The starting design was a 63-residue helical minibinder that lay against a bacterial acetoacetate decarboxylase by way of its second and third helices. None of the binders described here was made or tested, so every structure and every effect on binding is a prediction.

Target sequence: MSTYVKAHGNNIPIQAPLIPDPFVPYTCKGYRSVFALCEADEAIIRKYLEPTPFEYMVNQFIVSVSDFSNCDKVAFMDCAIVIPVKHKDRYGGYYLFEYENDDSAIAAGRDLWGYPKKYADINLREEDGKVRGQAVRKGKVIAQIECDLTQTIPNLVQPQTYPHLNLHVVPRPDGKGIASMKIISRDTSPDFQLLSEKLGKTTVHLQGLPTDPLDELQPVKVLGGGMIVGDFYATEENGWGQVIETLI

Starting binder: MTEEDKKVVKEVRKAAKKAIKAGKNTPKARRILWGLYVFLYQYFRKKGKLDTFYEVTPEVFKD

Helix 2 supplied most of the interface. Its Trp34 rested among target Met57, Pro84, Tyr91, Pro159 and Gln160, while its Tyr37 and Tyr41 hydrogen-bonded to target Gln60 and Glu39, respectively. Binder Arg31 and Gln42 reached the backbone of target loops, and binder Arg45 formed a salt bridge with target Glu42. From helix 3, Asp51 paired with target Lys221, and Tyr54 hydrogen-bonded to target Glu39 and Gln60. Each variant was built from, and compared with, the best design so far, called the working design.

When Gln42Leu and Asp51Glu were applied to the binder, predicted binding fell sharply. Leucine has no polar side-chain group, so the hydrogen bond from Gln42 to the backbone of target Met57 disappeared. Glu51 kept its charge but lost the salt bridge to target Lys221, and the binder shifted on the target. Either loss could have been responsible.

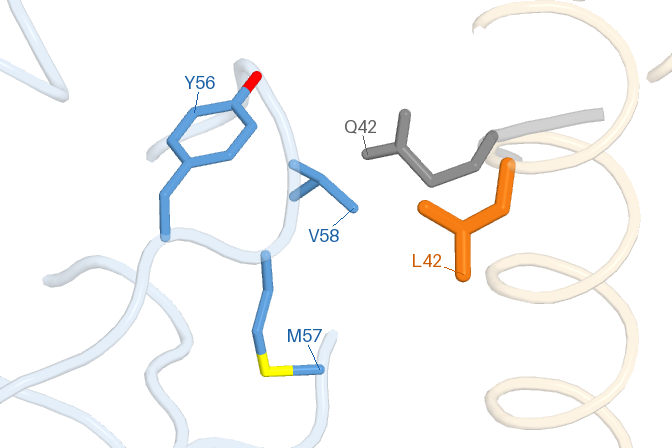
Gln42Leu, with the old side chain in gray, the new one in orange, and target Tyr56, Met57 and Val58 in blue. Throughout, dashed lines are the polar contacts of just the one model drawn; the text counts only contacts that most of the models share.

Edited by Gln42Glu and Thr57Val, the binder was predicted to bind far less strongly. Val57, on helix 3, gained packing against target Val157, but Glu42 made no lasting contact, and binder Tyr41 let go of target Glu39. Glutamate resembles glutamine in shape but lacks its amide donor, which may explain why the bond to the target's Met57 backbone vanished.

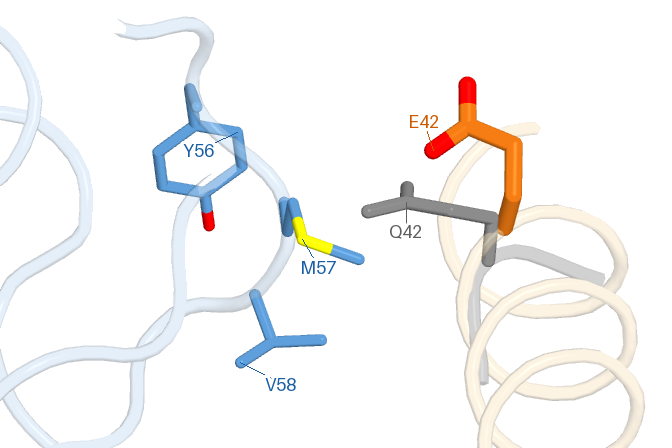
Gln42Glu beside target Tyr56, Met57 and Val58.

Against the working design, the variant with Trp34Val and Tyr54Ile came out worse in the prediction. Valine still met target Met57, Tyr91 and Gln160 but no longer reached Pro84 or Pro159. Isoleucine, lacking a hydroxyl, gave up the hydrogen bonds to target Glu39 and Gln60. Binder Gln42 and Arg45 also lost their polar links, so the cost could not be assigned to one site.

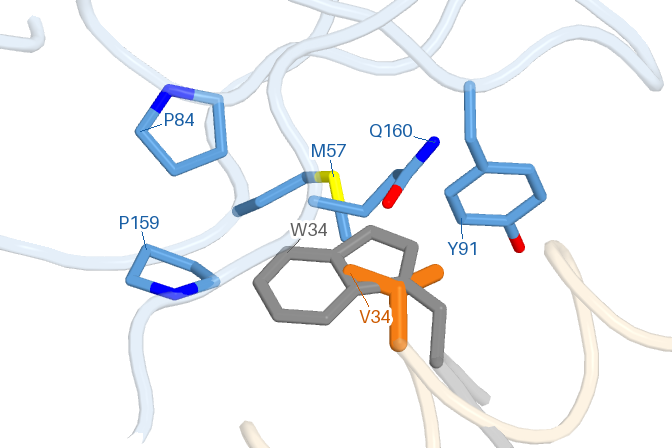
Trp34Val among target Met57, Pro84, Tyr91, Pro159 and Gln160.

With Arg30Lys and Gln42Tyr applied, expected binding dropped steeply. Arg30, on helix 2, had only grazed target Gln160, Tyr162 and Asp187, while Gln42 had held the backbone of target Met57. The variant could not be placed reliably on the target, leaving no new contacts to interpret.

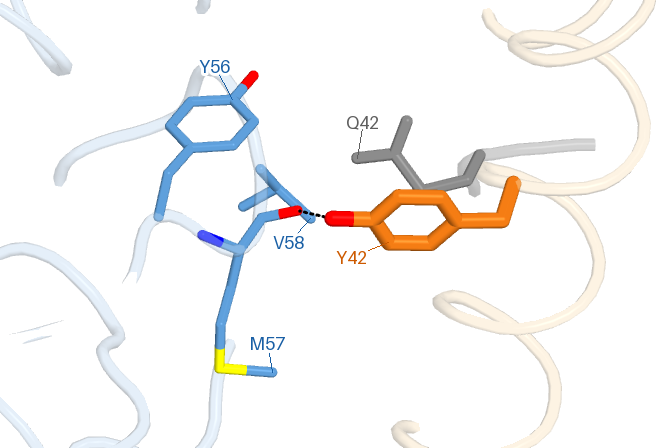
Gln42Tyr with target Tyr56, Met57 and Val58.

A binder carrying Leu50Tyr and Thr57Phe was computed to bind much more weakly. Both original residues sat on helix 3 at the fringe of the interface, Leu50 near target Glu39 and Thr57 near target Val157. Aromatic rings may have been too bulky there, but no trustworthy arrangement of the complex emerged to support that idea.

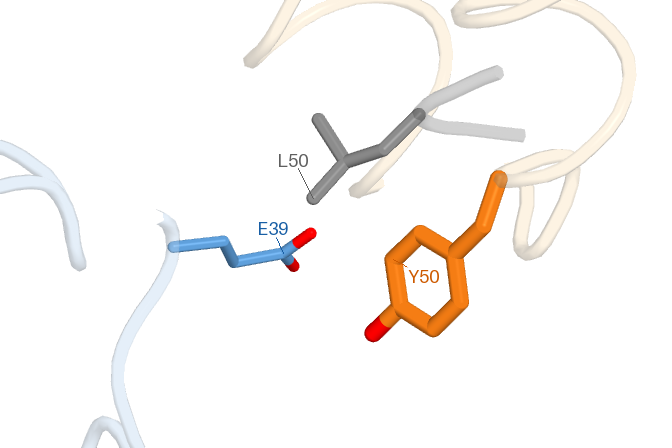
Leu50Tyr with target Glu39.

Compared with the working design, Arg31Lys with Leu50Phe was predicted to be far worse. Arg31 had hydrogen-bonded to the backbone of target Asp89 and leaned on target Tyr91, whereas lysine merely brushed target Gln160. Phe50 found no stable partner. The binder moved, and its Trp34 came away from target Met57 and Tyr91. Keeping the positive charge at position 31 had not been enough to keep the contacts.

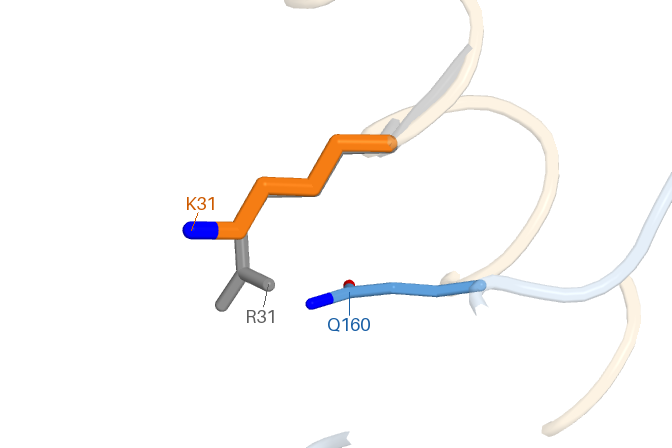
Arg31Lys near target Gln160, with the old binder laid onto the new pose.

When Tyr41Trp and Phe53Trp were introduced, predicted binding went down. Trp41 packed broadly, reaching target Leu223 and hydrogen-bonding to target Asn59, but lacked the tyrosine's hydrogen bond to target Glu39. Position 53, on helix 3, remained marginal. Binder Tyr54 also lost its bonds to target Glu39 and Gln60, suggesting that the larger rings disturbed a shared polar network.

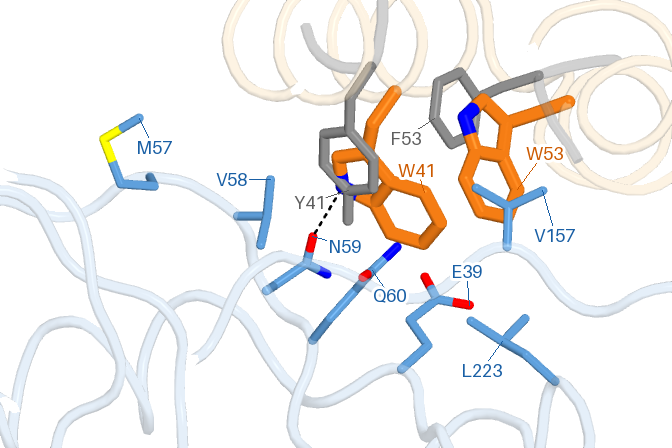
Tyr41Trp and Phe53Trp with target Glu39, Val58, Asn59, Gln60, Val157 and Leu223.

Edited by Arg31Gln and Tyr41Ala, the binder was expected to hold the target far less strongly. No dependable placement was found. Alanine removed the ring that had lain against target Glu39, Val58 and Gln60, along with its hydroxyl. That was a plausible cause, although replacing Arg31 beside target Asp89 and Tyr91 may also have mattered.

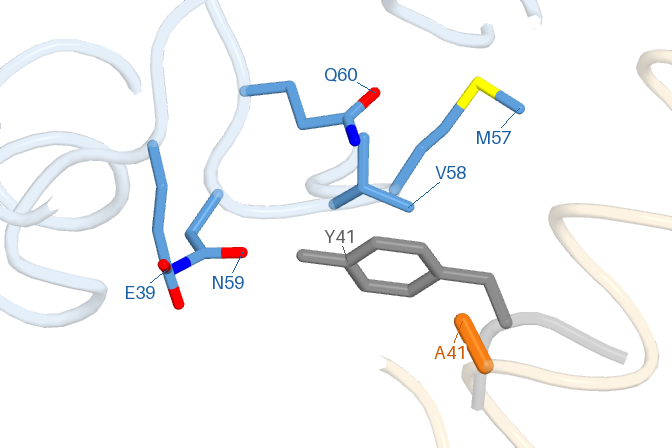
Tyr41Ala with target Glu39, Met57, Val58, Asn59 and Gln60.

Set against the working design, Arg31Leu with Trp34Phe gave better predicted binding. Leu31 gave up the backbone bond to target Asp89 but stayed against target Tyr91, and Phe34 kept most of tryptophan's neighbours. Elsewhere, binder Val38, Leu50 and Pro58 gained packing with target Val58, Glu39 and Asn155, respectively. The smaller ring perhaps let the helices settle more closely, though neither mutation was tried alone. Both were carried forward.

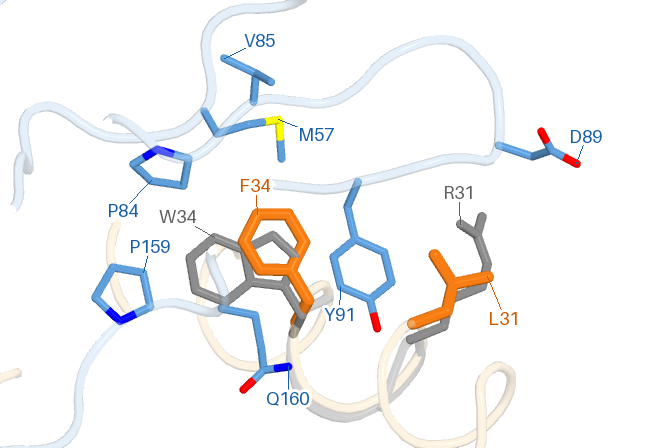
Trp34Phe and Arg31Leu with target Met57, Pro84, Asp89, Tyr91, Pro159 and Gln160.

When Leu31Arg and Arg45Lys were applied, computed binding went up. The restored Arg31 rested on target Tyr91 as leucine had, and Lys45 preserved the salt bridge to target Glu42. Binder Gln42 lost a hydrogen bond to target Tyr56, and binder Leu50 its packing with target Glu39, so the contacts did not explain the gain. This became the working design, differing from the start only by Trp34Phe and Arg45Lys.

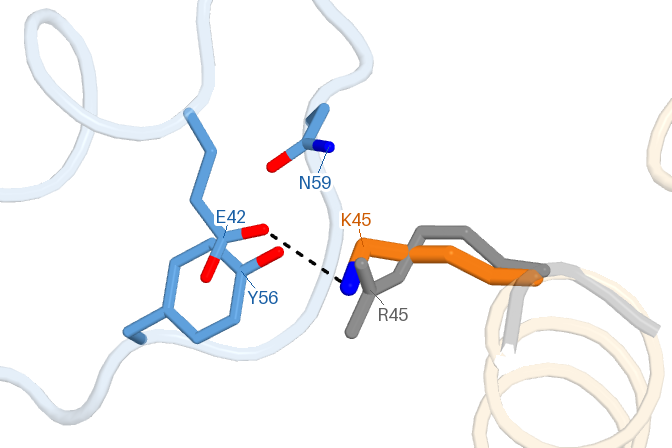
Arg45Lys beside target Glu42, Tyr56 and Asn59.

With Arg30Glu and Phe34Leu, the binder was predicted to bind much less strongly. In the working design, Arg30 now formed a salt bridge with target Asp187 and a hydrogen bond to the backbone of target Tyr162. Glutamate bonded to target Ser189 instead, but put a negative charge close to Asp187, where it was probably repelled. Leu34 also lost the ring's contact with target Met57 and Pro84.

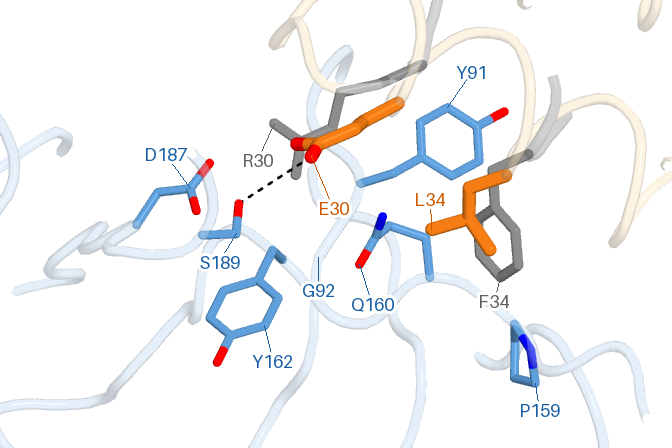
Phe34Leu and Arg30Glu with target Tyr91, Pro159, Gln160, Tyr162, Asp187 and Ser189.

Relative to the working design, Gly35Arg with Tyr41Arg was modelled as far worse. Arg35, on helix 2, lay against target Tyr91 and hydrogen-bonded to target Gln160, and Arg41 formed a salt bridge with target Glu39. However, the tyrosine's packing was gone, the binder shifted, and its Arg30 left target Asp187 for Glu197. The new polar contacts apparently could not make up for these changes.

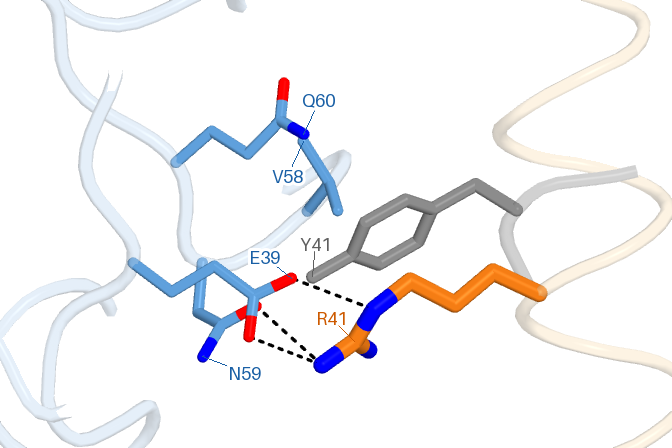
Tyr41Arg with target Glu39, Val58, Asn59 and Gln60.

Once Phe34Trp and Thr57Gln were applied, predicted binding fell a long way. Both new side chains touched the same target residues as their predecessors, so the differences lay elsewhere. Binder Arg30 lost its salt bridge to target Asp187, and binder Tyr37 came off target Gln158 and Pro159. Added bulk at either mutated site may have displaced these neighbours.

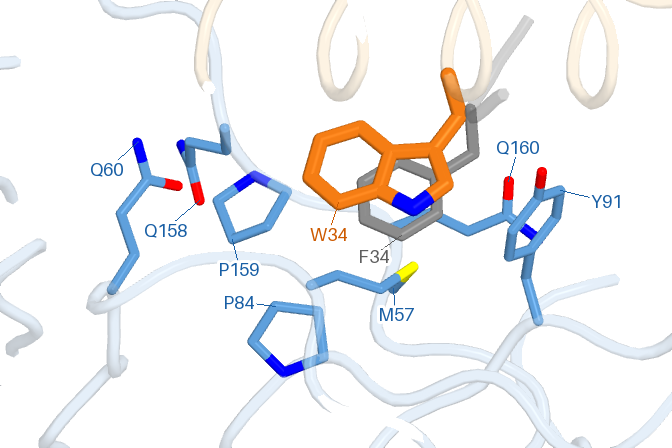
Phe34Trp among target Met57, Gln60, Pro84, Tyr91, Gln158, Pro159 and Gln160.

Edited by Arg30Ser and Arg31Phe, the binder was expected to bind less strongly. Phe31 kept contact with target Tyr91 and added packing against target Asp89. The short Ser30, however, only skimmed target Gln160 and reached neither Tyr162 nor Asp187. Losing those polar links seemed the likelier cause.

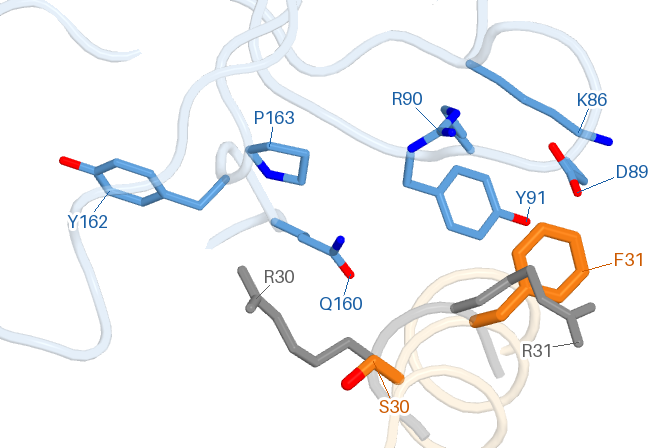
Arg30Ser and Arg31Phe with target Asp89, Tyr91, Gln160 and Tyr162.

Against the working design, Phe34Gln with Gly35Glu came out better in the prediction. Gln34 gave up packing with target Met57, Pro84 and Pro159, but stayed against target Tyr91 and Gln160 and added a hydrogen bond to the Gln160 backbone. Glu35 lay against target Tyr91, which glycine had hardly reached. An amide suits exposed loop backbone, and replacing glycine generally steadies a helix, so either mutation could have helped. Both were kept.

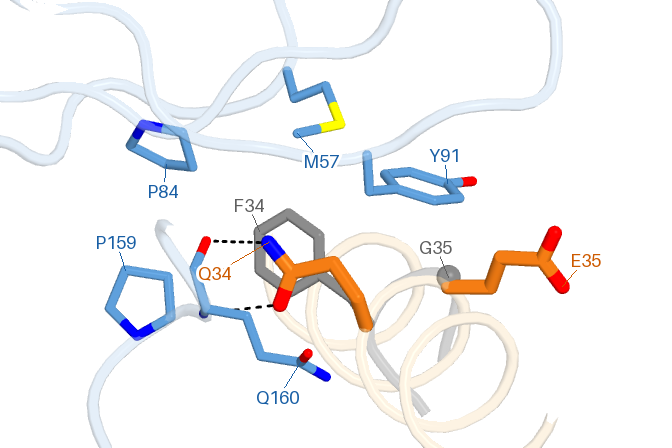
Phe34Gln and Gly35Glu with target Met57, Pro84, Tyr91, Pro159 and Gln160.

When Glu35Asp and Tyr37Ala were applied, modelled binding went down. Asp35 added a hydrogen bond to target Tyr91, but Ala37 made no persistent contact. The tyrosine had lain along target Gln60, Val157, Gln158 and Pro159, hydrogen-bonding to Gln60 and the Val157 backbone. Its removal probably outweighed the new bond, and the working design stayed as it was.

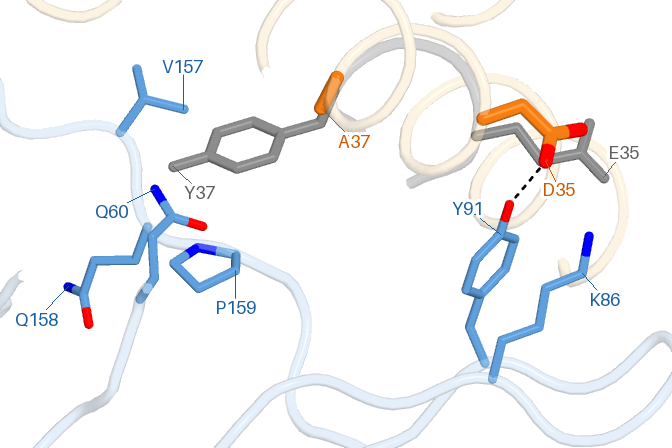
Tyr37Ala and Glu35Asp with target Gln60, Tyr91, Val157, Gln158 and Pro159.

The best design overall therefore carried Trp34Gln, Gly35Glu and Arg45Lys. Its predicted binding was far better than that of the start, and its interface was modelled with confidence.

Final binder: MTEEDKKVVKEVRKAAKKAIKAGKNTPKARRILQELYVFLYQYFKKKGKLDTFYEVTPEVFKD

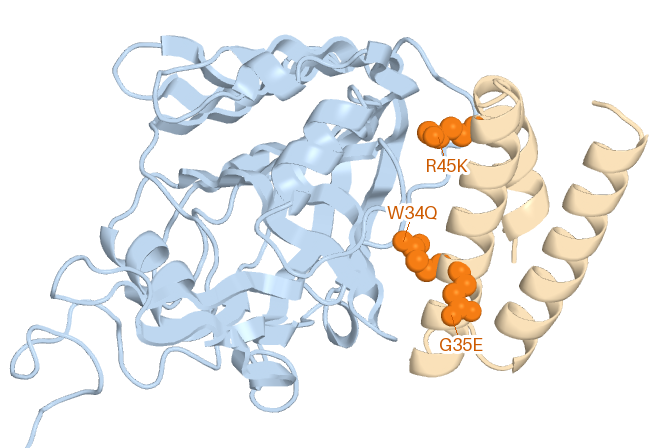
The final complex, with the target in pale blue, the binder in pale orange, and side chains that differ from the start as orange spheres.

Because mutations always came in pairs, the preferences at single positions remain inferences. The predictions favored binder tyrosines at 37, 41 and 54, combining ring packing with hydrogen bonds around target Glu39 and Gln60. Around these they favored matching charges: binder Arg30 for target Asp187, Lys45 for target Glu42, and Asp51 for target Lys221. Binder glutamines at 34 and 42 suited the backbone of target Gln160 and Met57, while binder Arg31 and Glu35 covered target Tyr91. Position 34 did not need a ring, yet smaller size alone was no guide, since the valine and leucine variants both lost ground.

The predictions disfavored variants that replaced those tyrosines or Gln42, put an acidic or short side chain at binder position 30, or added bulk at 50, 53 or 57 on helix 3. Above all, they favored keeping the existing polar network, since new contacts seldom compensated for disrupting it.